A phenylalanine on a β-strand offers its ring to the binder at this site on the HicB-like antitoxin domain-containing protein from bacteria. Acidic loops lie nearby, and a helix presents leucine and tryptophan. The binder is a 63-residue miniprotein with two helices. All structures and binding outcomes here come from computation, and none has been measured.

Target: MEYTIKIFPDPEGDGDYIAEVEELYGCSAFCESQEIALQEIETAIQLWLETAKKHGKPIPLPKGSKIKDPKKRFNVIFPESLLKTVDEYRGKHGLKRSELLACAAERYMASAN

Starting binder: QRRLYRMLFRMYREQSKEMRRTIRAIERRSGSGGESEEREVAAVRRRNQEIYKLFLSLIFLNQ

Backbone model:
């Protein structure tokens, strides 16, 4: 199973996490932790495929992604100016965008309250 | 269509929260995991899966 799974906090602020599958419209799972959401999304994928077949819908092919180290692609919306600043900073420090964002998120959560 | 999706997504999200609340209540009543508790929890999860499939069917019918 090579589908792209996006995991992010529920924007409604409930402390839940949402897992979505990029290739499968409507394929979602909701849980109290990222780890459980990742487990639940596997079941959600199977049910999605079953239901899509029942309705005669074409099954999207996964985009190939090699997940050796459990990294997940997800979509975020950034102001363009902020993204430019992020790119300038990471370029100075020899970081990939994802590395900087992960580090920044970790620091913010560690220092918040 | 996008409006319908957002409405269905919110409904399924709330159903998932209700499932979790129901499971917690079952676990509190039992006090420990047993075969009967496991079957009751599995039944709740199965009902939530059926609701999820209905949600998907509505999405597919409106594409």
């Amino acid at each position: 199973m090579e589908y792209t799974i996006k995991i992010f906090p529920d924007p409604e602020g409930d402390g839940d996490y949402i897992a979505e599958v990029e290739e499968l419209y409507g394929c979602s799972a909701f849980c109290e932790s990222q780890e459980i959401a990742l487990q639940e999304i596997e079941t959600a994928i199977q049910l999605w495929l079953e239901t899509a077949k029942k309705h005669g819908k074409p099954i999207p092919l996964p985009k190939g992604s090699k997940i050796k180290d459990p990294k997940k692609r997800f979509n975020v919306i950034f102001p363009e100016s902020l993204l430019k600043t992020v790119d300038e900073y990471r370029g100075k420090h020899g970081l990939k965008r994802s590395e900087l964002l992960a580090c920044a998120a970790e620091r913010y959560m560690a220092s918040a309250n | 269509q996008r409006r319908l999706y957002r409405m269905l997504f919110r409904m399924y999200r709330e159903q998932s929260k209700e499932m979790r609340r129901t499971i917690r209540a079952i676990e509190r009543r039992s006090g420990s995991g047993g075969e009967s508790e496991e079957r009751e929890v599995a039944a709740v999860r199965r009902r939530n899966q059926e609701i999820y499939k209905l949600f998907l069917s509505l999405i597919f019918l409106n594409q």

The binder's first helix covers target Phe30 and directs basic side chains toward the acidic loops. Its second helix lies against target Leu47, Trp48 and Thr51. Mutations are always in the binder, and each mutant is compared with the parent sequence, the best design up to that point.

## Mutant 1

Ser16Trp, Gln49Val, Tyr52Met and Ile59Met together are predicted to diminish binding. Trp16 reaches beyond target Phe30 to Ala29 and Glu40, Val49 still touches target Leu47, and Met59 adds target Gly26. Met52, however, gives up the tyrosine's packing and backbone hydrogen bond with target Ala44. That loss may outweigh the added surface.

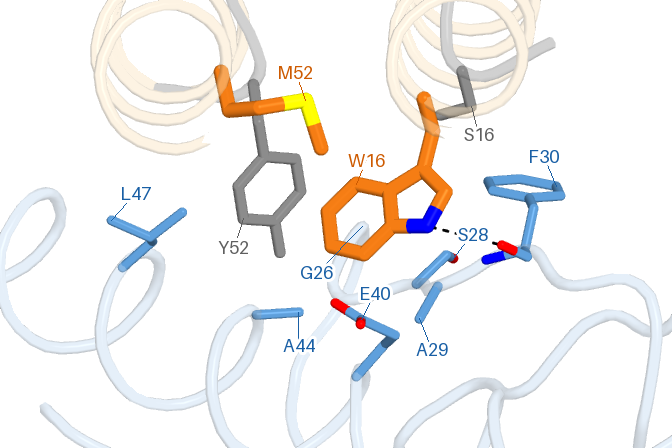
Tyr52Met and Ser16Trp near target Phe30, Ala44 and Leu47, with old side chains gray, new ones orange and target residues blue. In every panel, a dashed line is a polar contact in that particular model; some don't hold up in repeat predictions, and the text doesn't count them.

## Mutant 2

Arg24Tyr with Leu56Ile leaves predicted binding about the same. Ile56 rests on target Trp48 and Thr51, as its isomer did. Tyr24 loses the salt bridge to target Glu32, suggesting that this ion pair is dispensable.

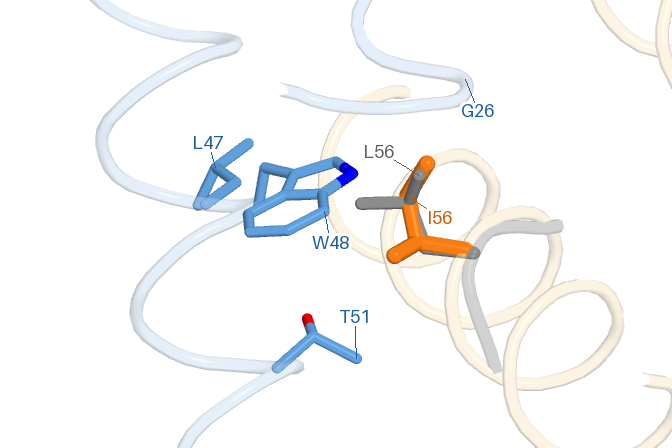
Leu56Ile beside target Leu47, Trp48 and Thr51.

## Mutant 3

The Ile59Val, Phe60His mutant is predicted to bind more weakly. Val59 still meets target Tyr25. His60 keeps the phenylalanine's partners and adds hydrogen bonds to target Thr51 and the Ala52 backbone. The contacts do not explain the decline, though both new side chains are less hydrophobic.

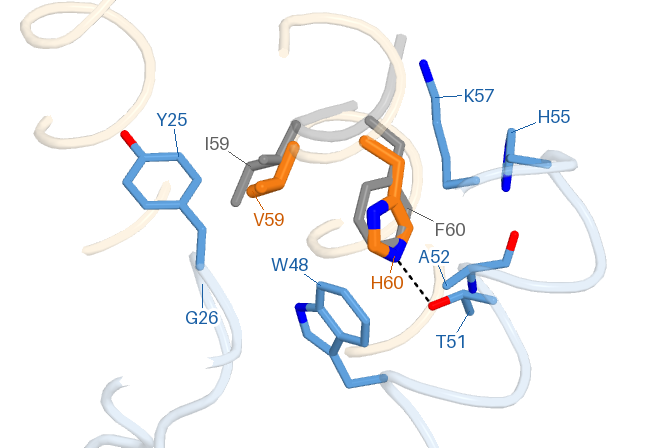
Phe60His and Ile59Val with target Tyr25, Trp48, Thr51 and His55.

## Mutant 4

Combining Lys17Asn and Arg20Lys is computed to be unfavorable. Neutral Asn17 loses the salt bridge to target Asp14. Lys20 keeps its charge but drops the arginine's bridges to target Asp16 and Glu32 and its hydrogen bond to the Phe30 backbone. Losing several ion pairs at once is a plausible cause.

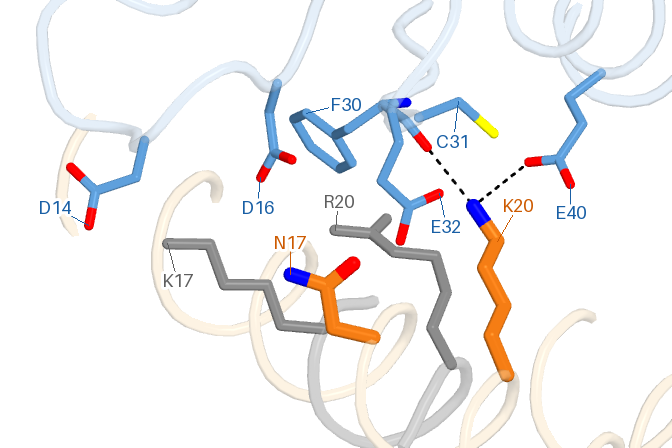
Arg20Lys and Lys17Asn near target Asp14, Asp16, Phe30 and Glu32.

## Mutant 5

Tyr5His, Arg20Ile, Arg24Glu and Tyr52Glu are predicted to diminish binding sharply. The binder adopts a different pose. His5 holds on to target Tyr25, but Ile20 and Glu24 find no steady partners, and Glu52 moves from target Ala44 and Leu47 to Thr51, Lys54 and His55. Trading positive charges for negative ones probably suits this acidic site poorly.

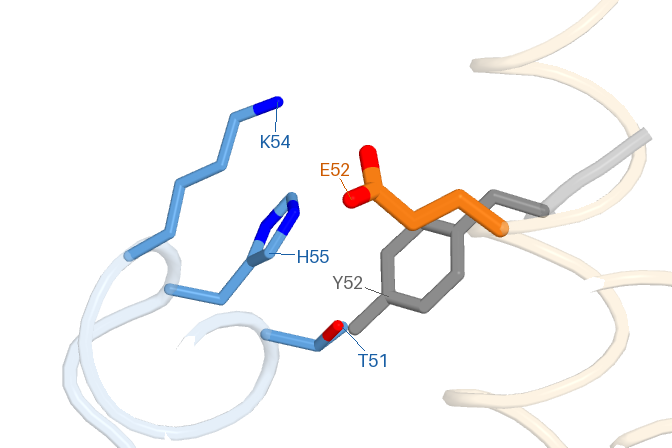
Tyr52Glu near target Thr51, Lys54 and His55, with the old binder laid onto the new pose.

## Mutant 6

With Tyr5Phe, Lys17Tyr, Tyr52Val and Phe60Val, the binder is predicted to bind much more weakly. Phe5 retains target Tyr25, while Tyr17 exchanges the bridge to target Asp14 for contacts with Asp16 and Phe30. Val52 no longer reaches target Ala44, nor Val60 target His55. Shrinking two aromatic residues may leave the second helix poorly packed.

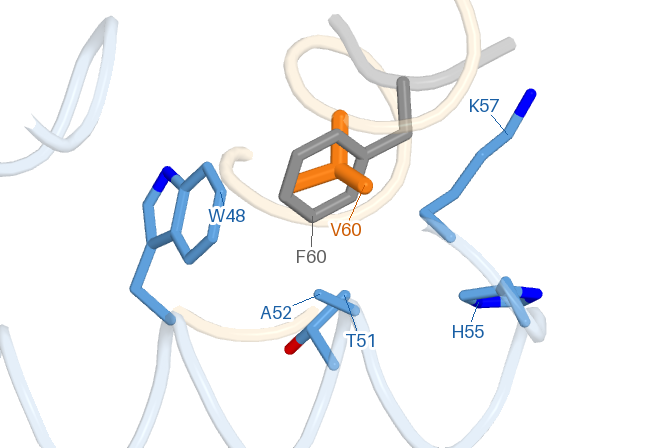
Phe60Val against target Trp48, Thr51, Ala52, His55 and Lys57.

## Mutant 7

The set Phe9Trp, Arg45Ala, Lys53Arg and Phe60Tyr is computed to be strongly unfavorable. No reliable binding arrangement emerges, so new contacts cannot be read. The mutations enlarge two packed rings, remove the charge paired with target Glu40 and alter the partner of target Glu50. Any of these could contribute.

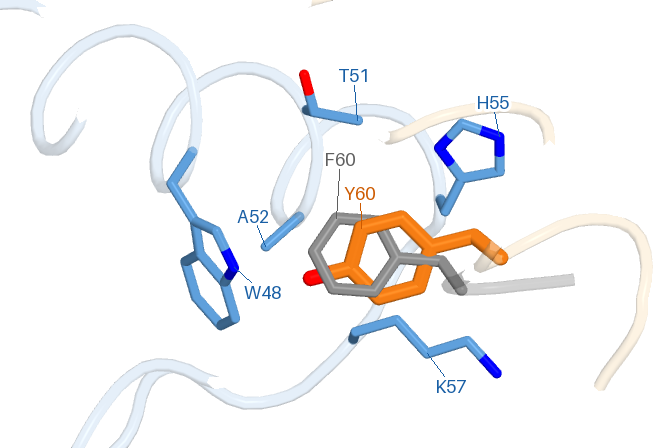
Phe60Tyr with target Trp48, Thr51, Ala52, His55 and Lys57.

## Mutant 8

Arg13Asp and Tyr52Ala bring a large drop in predicted binding. Again the binder's placement is uncertain. In the parent pose, Asp13 would face target Asp10 and Glu12, likely replacing attraction with repulsion. Alanine at binder position 52 also removes the ring that covered target Ala44 and Leu47.

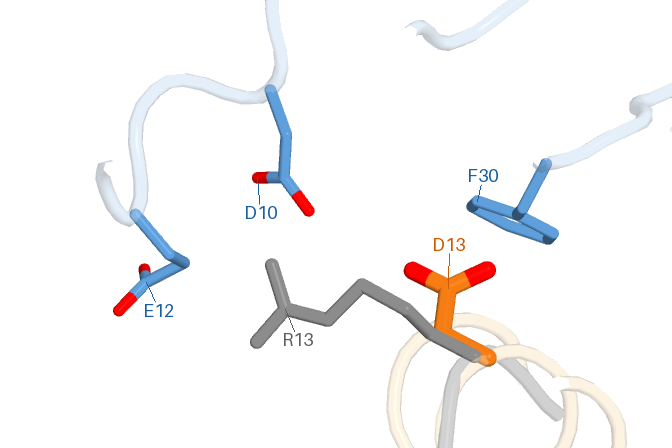
Arg13Asp near target Asp10, Glu12 and Phe30, with the mutant laid onto the parent's pose.

## Mutant 9

Phe9Arg plus Arg20Gly is computed to be roughly neutral. Arg9 only grazes target Glu20 and Phe30, where phenylalanine lay against Ile18 and Phe30, and Gly20 loses all the arginine's contacts. Binder Tyr12 gains a hydrogen bond to the target Ser28 backbone, and Lys17 takes over target Asp10 from Arg13. These shifts may compensate. Arg20, despite its many contacts, appears replaceable here.

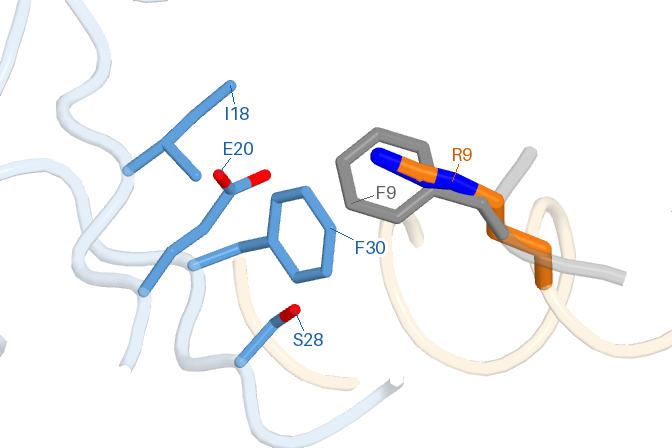
Phe9Arg near target Ile18, Glu20, Ser28 and Phe30.

## Mutant 10

Predicted binding changes little with Lys17Arg and Phe60Leu. Arg17 pairs with target Asp10 and Asp16 instead of Asp14. Leu60 loses target His55 and Lys57 but still covers Trp48, Thr51 and Ala52, so a large aliphatic side chain seems adequate on this patch.

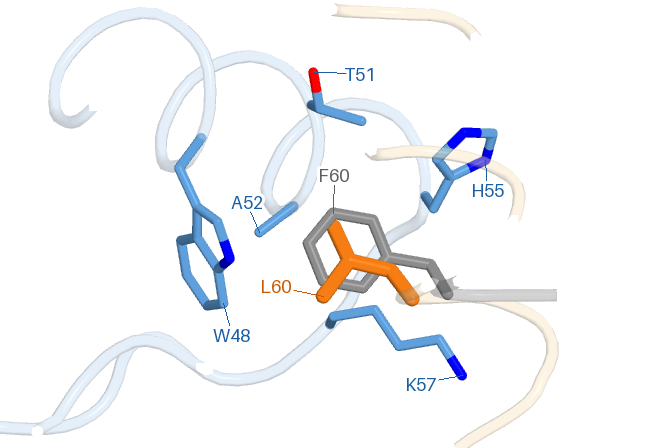
Phe60Leu against target Trp48, Thr51, Ala52, His55 and Lys57.

## Mutant 11

Tyr5Phe, Tyr12Arg, Arg24Lys and Glu37Met together are predicted to boost binding. Arg12 stays on target Phe30 and adds hydrogen bonds to the side chain and backbone of Ser28, while binder Ser16 gains one to the Phe30 backbone. Phe5 and Lys24 keep their predecessors' partners, and position 37 makes no steady contact before or after. The new bonds along the strand may explain the gain, though no mutation is isolated. This mutant becomes the parent sequence.

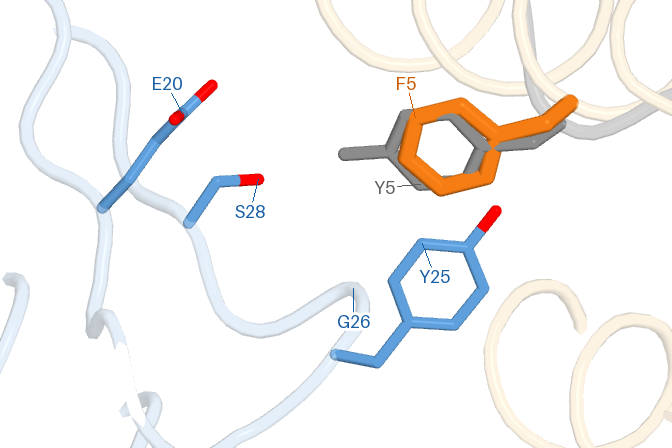
Tyr5Phe beside target Glu20, Tyr25, Gly26 and Ser28.

## Mutant 12

The mutant carrying Arg12His, Lys24Met, Tyr52Phe and Phe60Leu is predicted to bind about as tightly as its parent. His12 keeps target Phe30 but loses the bonds to Ser28, so those cannot be essential. Met24 drops target Glu32, and Leu60 again covers the smaller patch. Phe52 packs against target Ala44 and Leu47 without a hydrogen bond, suggesting that the ring matters more than the hydroxyl.

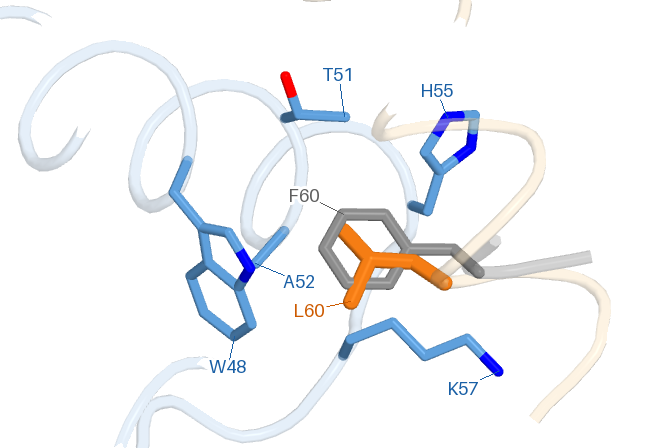
Phe60Leu with target Trp48, Thr51, Ala52, His55 and Lys57.

## Mutant 13

Phe5Lys paired with Arg13Phe is computed to be unfavorable. Lys5 merely brushes target Tyr25, where the ring covered Tyr25 and Gly26. Phe13 abandons the bridge to target Asp10 and settles on Ile18, Ser28 and Phe30, while binder Phe9 shifts toward target Tyr25. The new ring appears to displace existing packing rather than add to it.

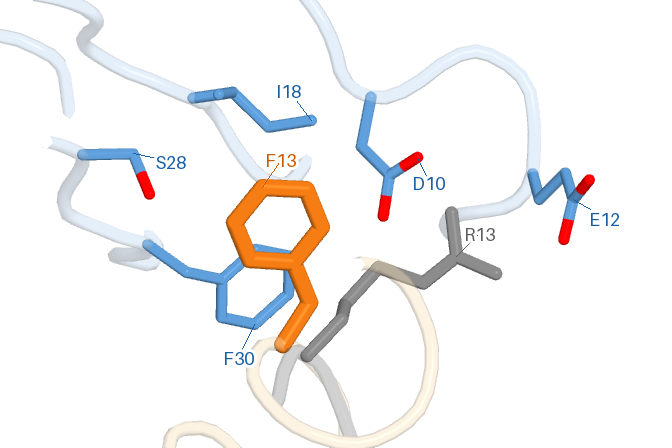
Arg13Phe among target Asp10, Glu12, Ile18, Ser28 and Phe30.

## Mutant 14

With Gln1Asn and Arg12His, the binder is predicted to bind more tightly. Position 1 has no steady target contact in either form. His12 retains target Phe30 and one hydrogen bond to Ser28. Binder Tyr52 switches its hydrogen bonding from target Ala44 to the Gly26 and Ser28 backbone, and Lys53 pairs with target Glu50. The compact imidazole may suit this arrangement, although it brought no net gain alongside other mutations in mutant 12. Both mutations pass into the parent sequence.

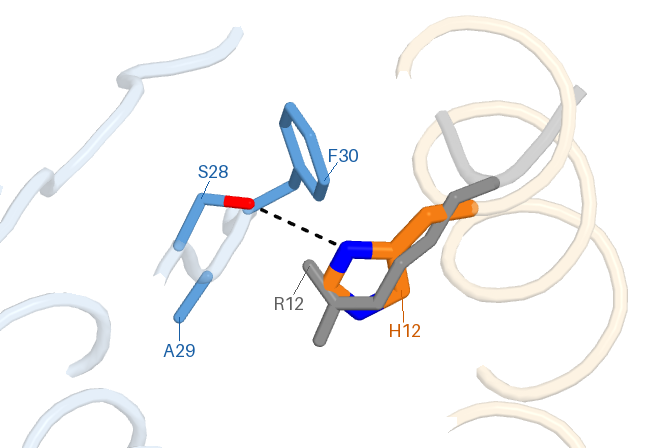
Arg12His beside target Ser28, Ala29 and Phe30.

## Mutant 15

Arg13Val and Arg20His are predicted to diminish binding. The salt bridges to target Asp10 and Asp16 give way to packing on target Phe30, with Val13 also touching Ile18. Binder Arg10 picks up target Asp10, but Phe9 and His12 both leave target Phe30. As in mutant 13, a hydrophobic residue at position 13 seems to unsettle its neighbors.

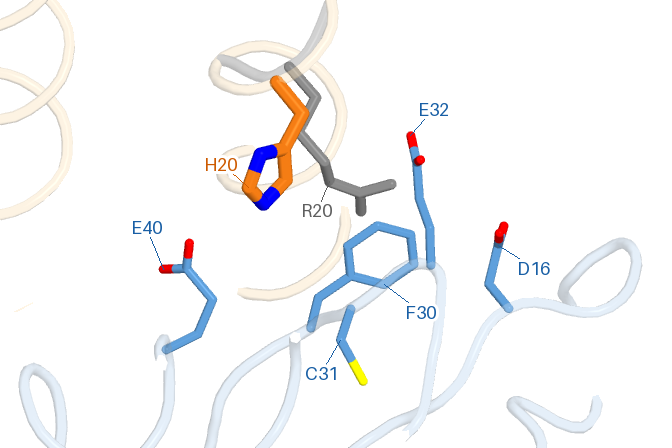
Arg20His near target Asp16, Phe30, Cys31 and Glu32.

## Mutant 16

Weaker binding is predicted for Phe9Leu, Lys24Arg, Ile59Tyr and Gln63Arg. Leu9 keeps target Phe30 but loses Ile18. Arg24 and Tyr59 preserve the contacts with target Glu32 and Tyr25, while Arg63 loses the glutamine's faint ones. The cause is unclear, since mutant 9 also lost target Ile18 without a net penalty.

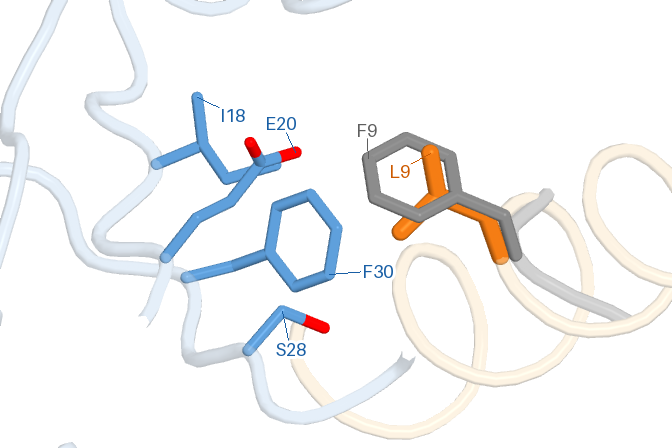
Phe9Leu near target Ile18, Glu20, Ser28 and Phe30.

## What the target asks of a binder

The best design is mutant 14, which differs from the start by Gln1Asn, Tyr5Phe, Tyr12His, Arg24Lys and Glu37Met. It is predicted to bind far more tightly than the starting binder, with a confidently modelled interface.

Final binder: NRRLFRMLFRMHREQSKEMRRTIKAIERRSGSGGESMEREVAAVRRRNQEIYKLFLSLIFLNQ

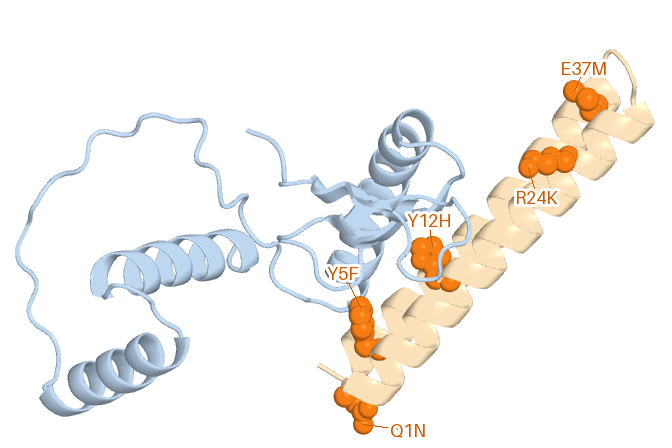
The final complex, with the target pale blue, the binder pale orange and side chains that differ from the start as orange spheres.

Because mutations came in groups, the preferences at single positions are inferences. On the first helix, the predictions favor phenylalanine at position 5 against target Tyr25 and Gly26, and Phe9, His12 and Ser16 around target Phe30, with hydrogen bonds to the strand. They favor Arg13 facing target Asp10 and a basic residue at 17 for the acidic loop. The salt bridges from positions 20 and 24 appear more expendable.

On the second helix, they favor an aromatic ring at 52 over target Ala44 and Leu47, leucine or isoleucine at 56, and phenylalanine or leucine at 60 over target Trp48 and Thr51. Ile59 is best retained against target Tyr25. The changes to avoid are acidic residues facing the acidic loops, hydrophobic replacements for Arg13, and small or markedly polar side chains in place of the rings at 5, 52 and 60.